User: How can an antibody grip a surface that mixes acidic side chains, which favor water, with exposed greasy ones? That is the problem posed by this site on a HicB family antitoxin from a type II toxin-antitoxin system.

Target: MKHITITAELIKEEEGGYTVYCPELDVYTQGDDIEDAIKNLKEAAELHIEELGIENIKLKEIQRRQIEMVV

Starting antibody Fv: VH: EVQLVESGGGVVQPGGSLRLSCAASGFTFSDYDMHWVRQAPGKGLEWVSVIKYKGGKKYYADSVKGRFSISRDDSKNSLYLQMNSLRTEDTALYYCAKNGSTTGRLRPLLELAILVWGQGTTVTVSS VL: QSVLTQPPSASGTPGQRVTISCSGSSSNIGRMPINWYQQLPGTAPKLLIYSAIYRASGVPDRFSGSKSGTSASLAISGLQSEDEADYYCAARLSGGRAVFGGGTKLTVL

Backbone model:
Amino acid sequence: MKHITITAELIKEEEGGYTVYCPELDVYTQGDDIEDAIKNLKEAAELHIEELGIENIKLKEIQRRQIEMVV
Amino acid sequence: EVQLVESGGGVVQPGGSLRLSCAASGFTFSDYDMHWVRQAPGKGLEWVSVIKYKGGKKYYADSVKGRFSISRDDSKNSLYLQMNSLRTEDTALYYCAKNGSTTGRLRPLLELAILVWGQGTTVTVSS
Amino acid sequence: QSVLTQPPSASGTPGQRVTISCSGSSSNIGRMPINWYQQLPGTAPKLLIYSAIYRASGVPDRFSGSKSGTSASLAISGLQSEDEADYYCAARLSGGRAVFGGGTKLTVL
């Protein structure tokens, strides 16, 4: 069993539900709520890894910062 | 086998109205978002509208908003497009299309695609 | 809906590899689910590639998709005469909305 950690970037949509993106794998999907979106992302990521093969995937390093702006 | 059969096309004058129908078979119609996509003669594809299966929300391209109305009747496995205030630029072949999977392991990716298309029905708006 | 730009035409000879590009107006295409459709003359469109890289069921492996942060590409290797068609990229927007590129007419010489 090999464990990897991926990021779920969630955007709540005006029409309801969430768009979710994994920057490490460049995978997109969506869900009705946060739990559903994370579940769908995990499934989409698993499919992505199966299609490409884990040995052929280079996980991107992700750094996050919050930047305060005056508007 | 998924089949989508459009009907209701014809020739109308500008300002006229038409109602397109799409008869669906081979899948559980009530479980899928459904689309209309059009193609003017010699031109590319233009997405027109979608009606979602959950809650029945409707979305339209800006070019048709306020003039076209999408609807569905799940008991008849039918999709409709009411087209009012027609203009010459609405002349096109109109396709009925089924959105991708709502089940299965490919769902998180296939539900992001328009999957199956009918053969279309022709609308001509001319004076 | 001028969001997605494709070359209007492409050509190749049998056996060659041809690529068709699809670029967004703001270089944001890398964050969109991109699909590719084939439209053979006189027929309805058919899904070839979904989510940029996955072949739809029944699509030969000589068709492949790729995406970078600025564009998506469809590649056809081992070009065959039956590949002569119009090809469209499409982006999925929120709410199930979609936008299509202008299309590329592929001629096999």
């Amino acid at each position: 069993m090999k464990h990897i950690t991926i990021t779920a970037e969630l955007i709540k949509e005006e029409e309801g539900g969430y768009t979710v993106y994994c920057p490490e794998l460049d995978v997109y999907t969506q869900g009705d709520d946060i739990e559903d979106a994370i579940k769908n992302l995990k499934e989409a990521a698993e499919l992505h890894i199966e299609e490409l093969g884990i040995e052929n995937i280079k996980l991107k390093e992700i750094q996050r910062r919050q930047i305060e702006m005056v508007v | 086998e998924v089949q989508l059969v459009e009907s209701g096309g014809g020739v109308v004058q500008p300002g006229g109205s038409l109602r397109l129908s799409c008869a669906a078979s081979g899948f559980t119609f009530s479980d899928y978002d459904m689309h209309w996509v059009r193609q003017a003669p010699g031109k590319g594809l233009e997405w027109v509208s979608v009606i979602k299966y959950k809650g029945g929300k409707k979305y339209y391209a800006d070019s048709v908003k306020g003039r076209f109305s999408i609807s569905r009747d799940d008991s008849k496995n039918s999709l409709y497009l009411q087209m009012n205030s027609l203009r010459t630029e609405d002349t096109a072949l109109y396709y009925c299309a089924k959105n991708g999977s709502t089940t299965g392991r490919l769902r998180p990716l296939l539900e992001l695609a328009i999957l199956v298309w009918g053969q279309g029905t022709t609308v001509t708006v001319s004076s | 809906q001028s969001v997605l730009t494709q070359p209007p035409s492409a050509s190749g000879t049998p056996g060659q590899r041809v690529t068709i590009s699809c670029s967004g107006s703001s270089s944001n295409i890398g964050r969109m689910p991109i699909n590719w459709y084939q439209q053979l003359p006189g027929t309805a469109p058919k899904l070839l590639i979904y989510s940029a890289i996955y072949r739809a069921s029944g699509v030969p492996d000589r068709f492949s998709g790729s995406k970078s942060g600025t564009s998506a590409s469809l590649a056809i290797s081992g070009l065959q005469s039956e590949d002569e068609a119009d090809y469209y990229c499409a982006a999925r927007l929120s709410g199930g909305r979609a936008v299509f590129g202008g299309g590329t007419k592929l001629t096999v010489l």

Model: It has to compensate the charges it covers while fitting the nonpolar patches. Every structure and every gain, loss or tie described here is a computational estimate rather than a measurement. H: and L: mark the antibody's heavy and light chains, target residues have no prefix, and numbering is sequential along each chain.

User: What does H:K54L+H:L106I+L:R31A do to the starting design?

Model: It is less likely to bind, by the model, so the start remains the running best. Originally H:K54 pairs with D32, H:L106 rests on L47 and L:R31 grazes Y28. The variant cannot be placed reliably, so contacts cannot explain the loss.

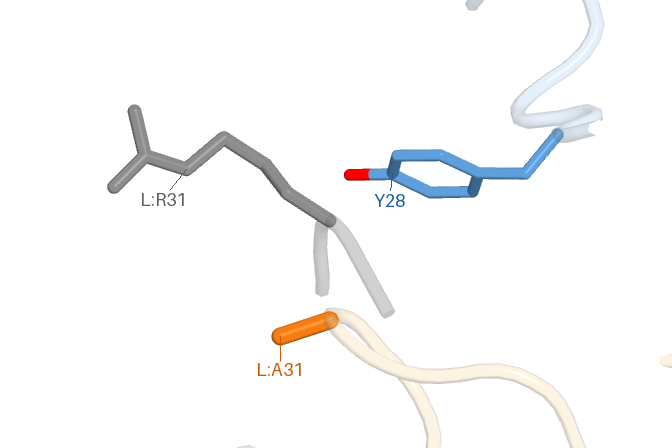
L:R31A beside Y28, with the old side chain gray, the new one orange and target residues blue. Throughout, dashed lines are the polar contacts of just the one model drawn; the discussion ignores those that don't recur across predictions.

User: And H:Y59R+H:P108V+L:Y54F?

Model: By the model, this design is much more likely to bind, and it becomes the running best. In CDR-H2, H:R59 turns a simple contact with E15 into a salt bridge. In CDR-H3, H:V108 keeps the backbone hydrogen bond to T29 and extends its packing from N40 to E43 and A44. In CDR-L2, L:F54 gives up a hydrogen bond to H48 but reaches L47, while L:S51 now bonds to H48. L:K67 loses its salt bridge to D26. Charge matching and fuller packing may both contribute.

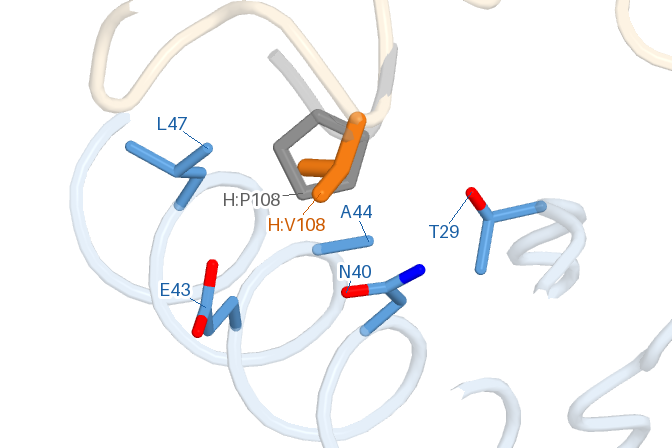
H:P108V with T29, N40, E43 and A44.

User: How does H:V108R+L:R31W+L:M32W compare?

Model: Binding is far less likely in the model, so the running best stands. H:R108 hydrogen-bonds to N40 but leaves E43 and A44. In CDR-L1, L:W31 exchanges a salt bridge to E9 for broader packing, and both tryptophans bond to Y28 through the backbone. These gains apparently cannot repay the losses.

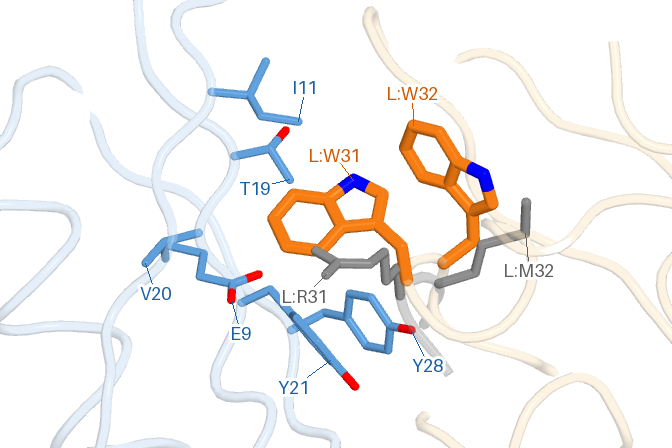
L:R31W+L:M32W near E9, I11, Y21 and Y28.

User: What about H:K57S+L:F54I+L:G95V?

Model: It is about as likely to bind, by the model, and is not carried forward. H:S57 hydrogen-bonds to E15, which the lysine lay against, while L:V95 swaps a backbone bond to E15 for packing. The smaller L:I54 loses E51 and only skims L47 and H48, but L:K67 regains D26. The changes may cancel.

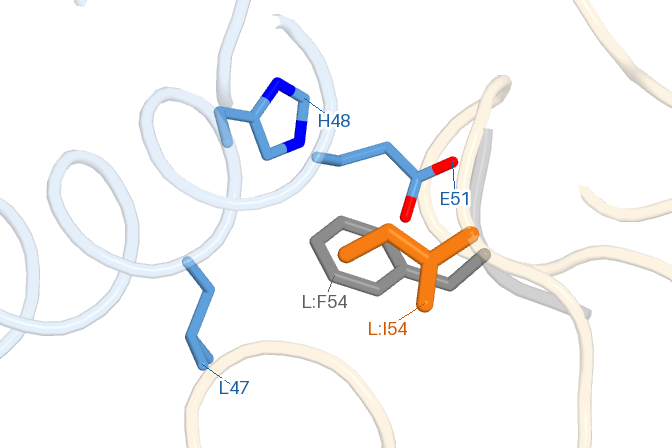
L:F54I facing L47, H48 and E51.

User: H:V108F+L:I53T?

Model: The model makes this much less likely to bind, and it is dropped. H:V108 sat against N40, E43 and A44, and L:I53 against H48, E51 and L52. A ring might crowd the first spot and threonine cover the second poorly, but no dependable structure emerges to check this.

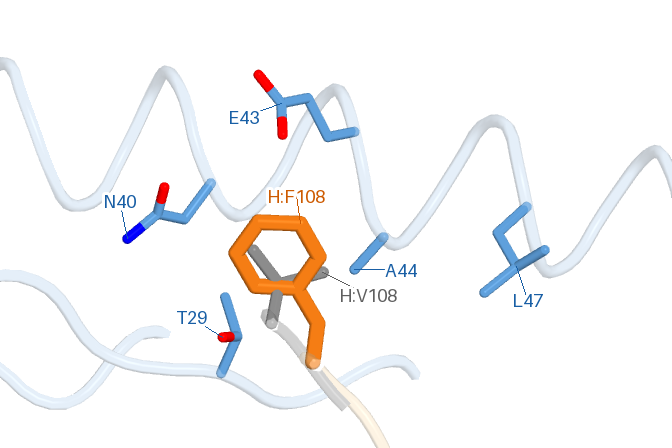
H:V108F by T29, N40, E43 and A44.

User: What happens with H:K57G+L:M32Q+L:P33R?

Model: It is less likely to bind than the running best, by the model. Glycine removes the H:K57 contact with E15, and L:Q32 brushes Y28 as methionine did. L:R33 stays against Y28 and adds a hydrogen bond to its backbone, though losing proline's rigidity may be costly.

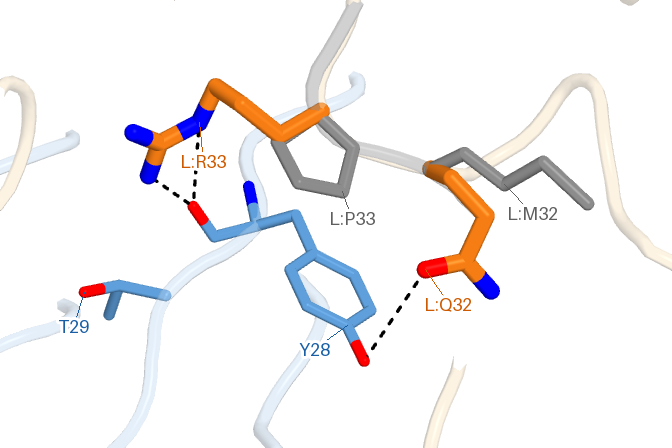
L:P33R+L:M32Q beside Y28 and T29.

User: And H:K52R+H:K54R+H:L106N?

Model: This design is more likely to bind, by the model, and takes over as the running best. Neither lysine held the target steadily in the previous running best. H:R52 now forms a salt bridge with E15, plausibly helped by arginine's broad charged tip, while H:R54 stays unengaged. H:N106 contacts L47 as leucine did. Elsewhere, H:K57 pairs with E14, H:E111 with Q30 and L:K67 with D26, although L:G95 loses its bond to E15.

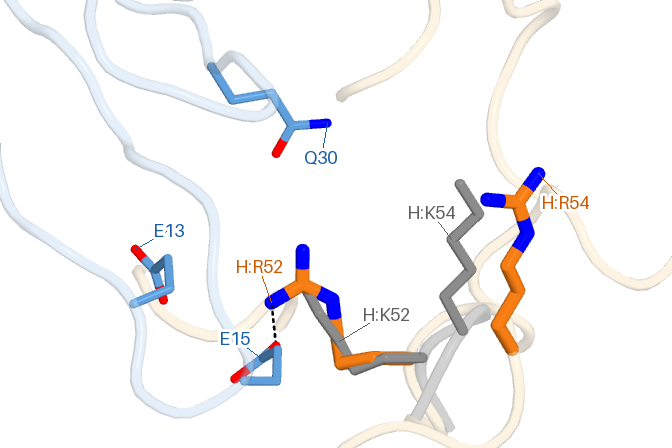
H:K52R+H:K54R near E13, E15 and Q30, with the old binder laid onto the new pose.

User: What of H:R59Q+L:R55S+L:G95D?

Model: Predicted binding becomes far less likely, so none is kept. Neutral H:Q59 forfeits the E15 salt bridge, and L:S55 loses arginine's faint contact with E51. L:D95 puts an acid near E15, where glycine had grazed E13. Each replacement makes the binder more negative, which probably suits this acidic surface poorly.

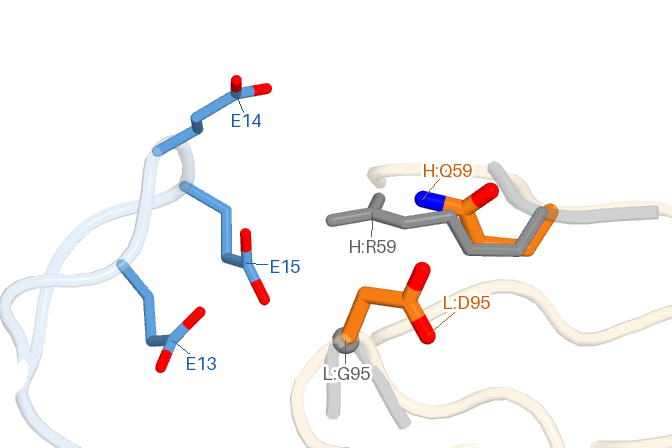
H:R59Q+L:G95D around E13, E14 and E15.

User: H:R52M+H:L109I+L:R92K?

Model: The running best holds, since this is less likely to bind in the model. Uncharged H:M52 lets go of E15. H:I109, branching closer to the backbone, keeps A44 and L47 but misses H48. In CDR-L3, L:K92 lacks the hydrogen bond that arginine made to Q30. Any of these could matter.

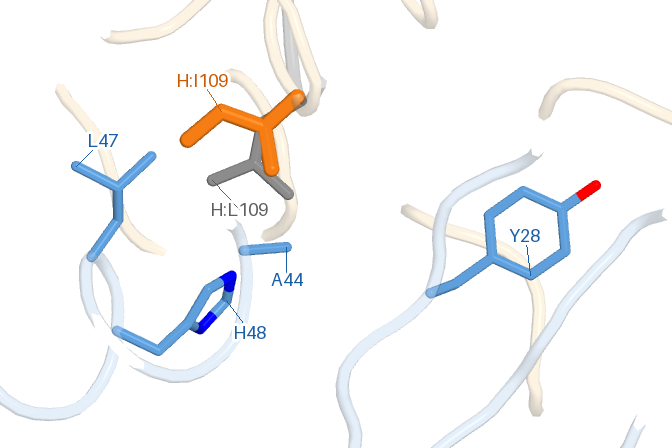
H:L109I among A44, L47 and H48.

User: How does H:R107H+L:G30L+L:F54W fare?

Model: It is much less likely to bind, by the model, and is set aside. H:R107, despite lying near the positive K39, bonded to N40 and formed a salt bridge with E43; the shorter histidine merely grazes E43. L:L30 loses glycine's backbone bond to Y21, and the larger L:W54 keeps L47 and E51 but not H48.

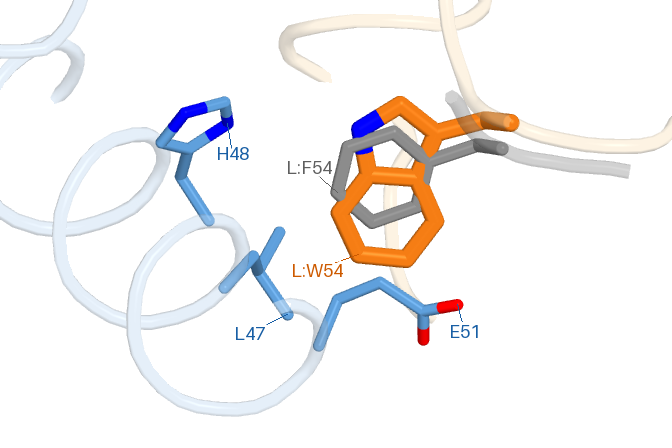
L:F54W against L47, H48 and E51.

User: And H:R52L+H:R107K+H:L109I?

Model: By the model, this is far less likely to bind than the running best. H:L52 cannot form the E15 salt bridge, and H:I109 again misses H48. H:K107 keeps its charge yet loses both N40 and E43, suggesting that arginine's reach and hydrogen-bonding geometry matter there.

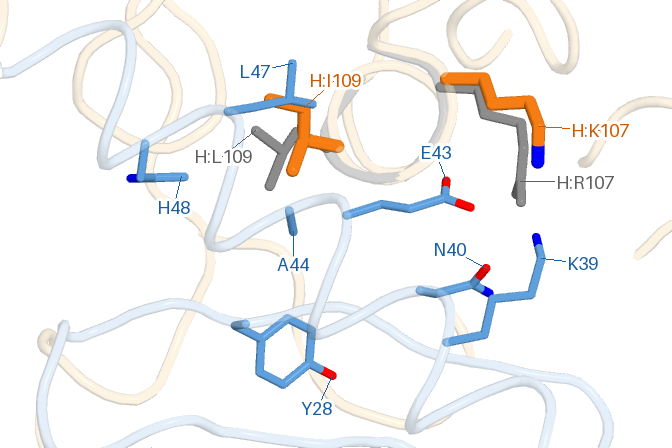
H:L109I+H:R107K along N40, E43, A44, L47 and H48.

User: What does L:I53Q+L:F54Q do?

Model: It leaves binding much less likely in the model and is discarded. L:Q53 trades packing against H48, E51 and L52 for a hydrogen bond to H48. L:Q54 hardly reaches the residues phenylalanine covered, and H:L109 slips off H48. This stretch of helix seems to prefer nonpolar cover.

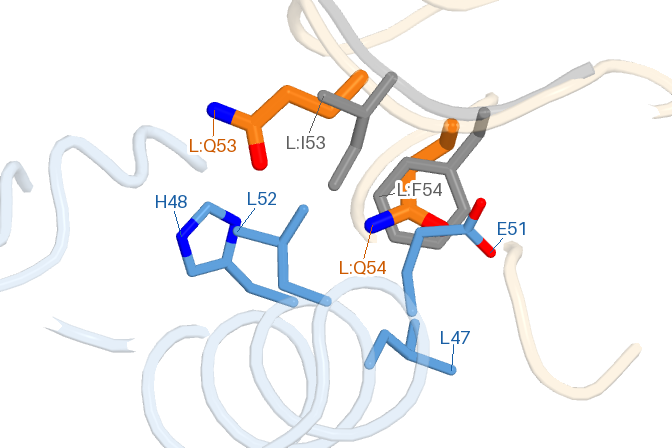
L:I53Q+L:F54Q opposite L47, H48, E51 and L52.

User: L:G30L+L:R31I+L:F54Y?

Model: This design is far less likely to bind, by the model, leaving the running best unchanged. L:L30 again loses the bond to Y21, though L:I31 touches that residue as arginine did. L:Y54 hydrogen-bonds to H48 instead of packing against it, and H:L109 loses L47 and H48. The added hydroxyl may disturb neighboring packing, but its effect is not isolated.

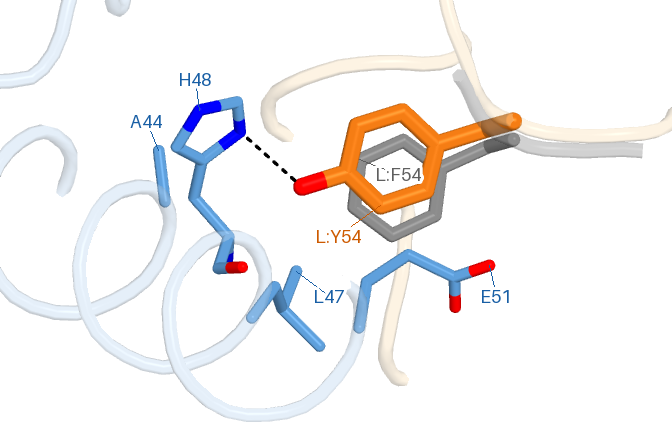
L:F54Y near A44, L47, H48 and E51.

User: What about H:R59N+L:R31N?

Model: The model rates it less likely to bind, so both arginines stay. L:N31 preserves the Y21 contact, whereas H:N59 loses the E15 salt bridge. As with glutamine there, a neutral amide appears a poor substitute for a positive charge.

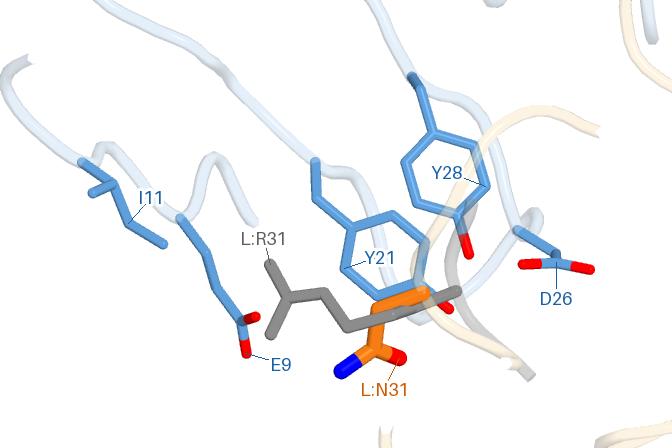
L:R31N near E9, Y21 and Y28.

User: And H:N106Y+L:S94R?

Model: It is more likely to bind, by the model, and is the new running best. Where serine only brushed Y28, L:R94 lies along I11 and forms a salt bridge with E13, plausibly using both its nonpolar stem and its charged tip. H:Y106 keeps the L47 contact, and H:R54 settles against E15, G16 and D32. Neither replacement can take sole credit.

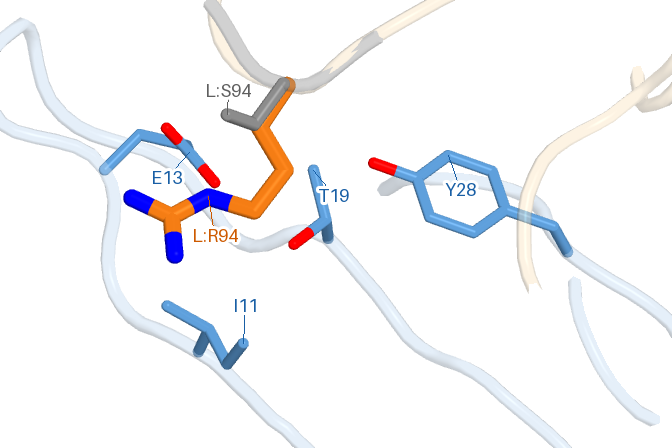
L:S94R with I11, E13 and Y28.

User: How about L:R31K+L:P33R?

Model: Binding is predicted to be much less likely, and the running best stays. L:R31 has a salt bridge to E9 in that design, but lysine retains only the Y21 contact. L:R33 touches Y28 as proline did, while L:M32 loses it. The H:K57 link to E14 and the H:E111 link to Q30 also disappear, suggesting a wider shift.

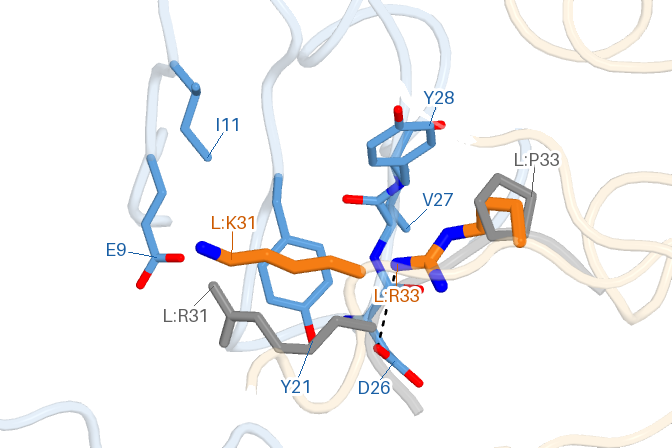
L:R31K+L:P33R near E9, Y21 and Y28.

User: Which design is best overall?

Model: The one carrying H:K52R+H:K54R+H:Y59R+H:L106Y+H:P108V+L:Y54F+L:S94R relative to the start. It is far more likely to bind than the start, by the model, and its interface is confidently predicted.

Final sequences: VH: EVQLVESGGGVVQPGGSLRLSCAASGFTFSDYDMHWVRQAPGKGLEWVSVIRYRGGKKRYADSVKGRFSISRDDSKNSLYLQMNSLRTEDTALYYCAKNGSTTGRYRVLLELAILVWGQGTTVTVSS VL: QSVLTQPPSASGTPGQRVTISCSGSSSNIGRMPINWYQQLPGTAPKLLIYSAIFRASGVPDRFSGSKSGTSASLAISGLQSEDEADYYCAARLRGGRAVFGGGTKLTVL

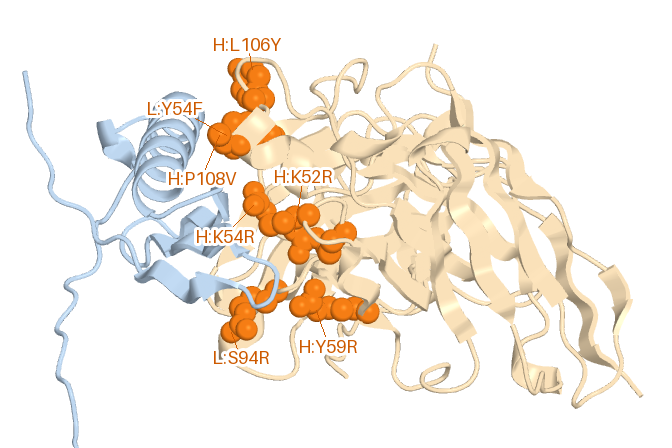
The whole final complex, with the target pale blue, the binder pale orange and side chains that differ from the start as orange spheres.

User: So what does this target want from a binder?

Model: The predictions favor positive charges around a closely fitted nonpolar center, though replacements came in groups and individual roles are inferred. Arginines at H:52 and H:59 meet E15, supported by H:K57 at E14 and H:R54 at D32. Arginine also suits L:94 at E13, L:31 at E9 and H:107 at E43, while H:R105 pairs with E50.

The helical face from A44 to L52 favors compact valine at H:108, leucine at H:109, isoleucine at L:53 and phenylalanine at L:54. H:L112 and L:P33 cover Y28, and H:106 touches L47 with quite different side chains.

The predictions argue against neutralizing the arginines facing E15, adding an acid nearby, or assuming lysine can stand in for arginine. They also disfavor bulk at H:108 or L:30, arginine at L:33, and trading the nonpolar cover at L:53 and L:54 for hydrogen bonds.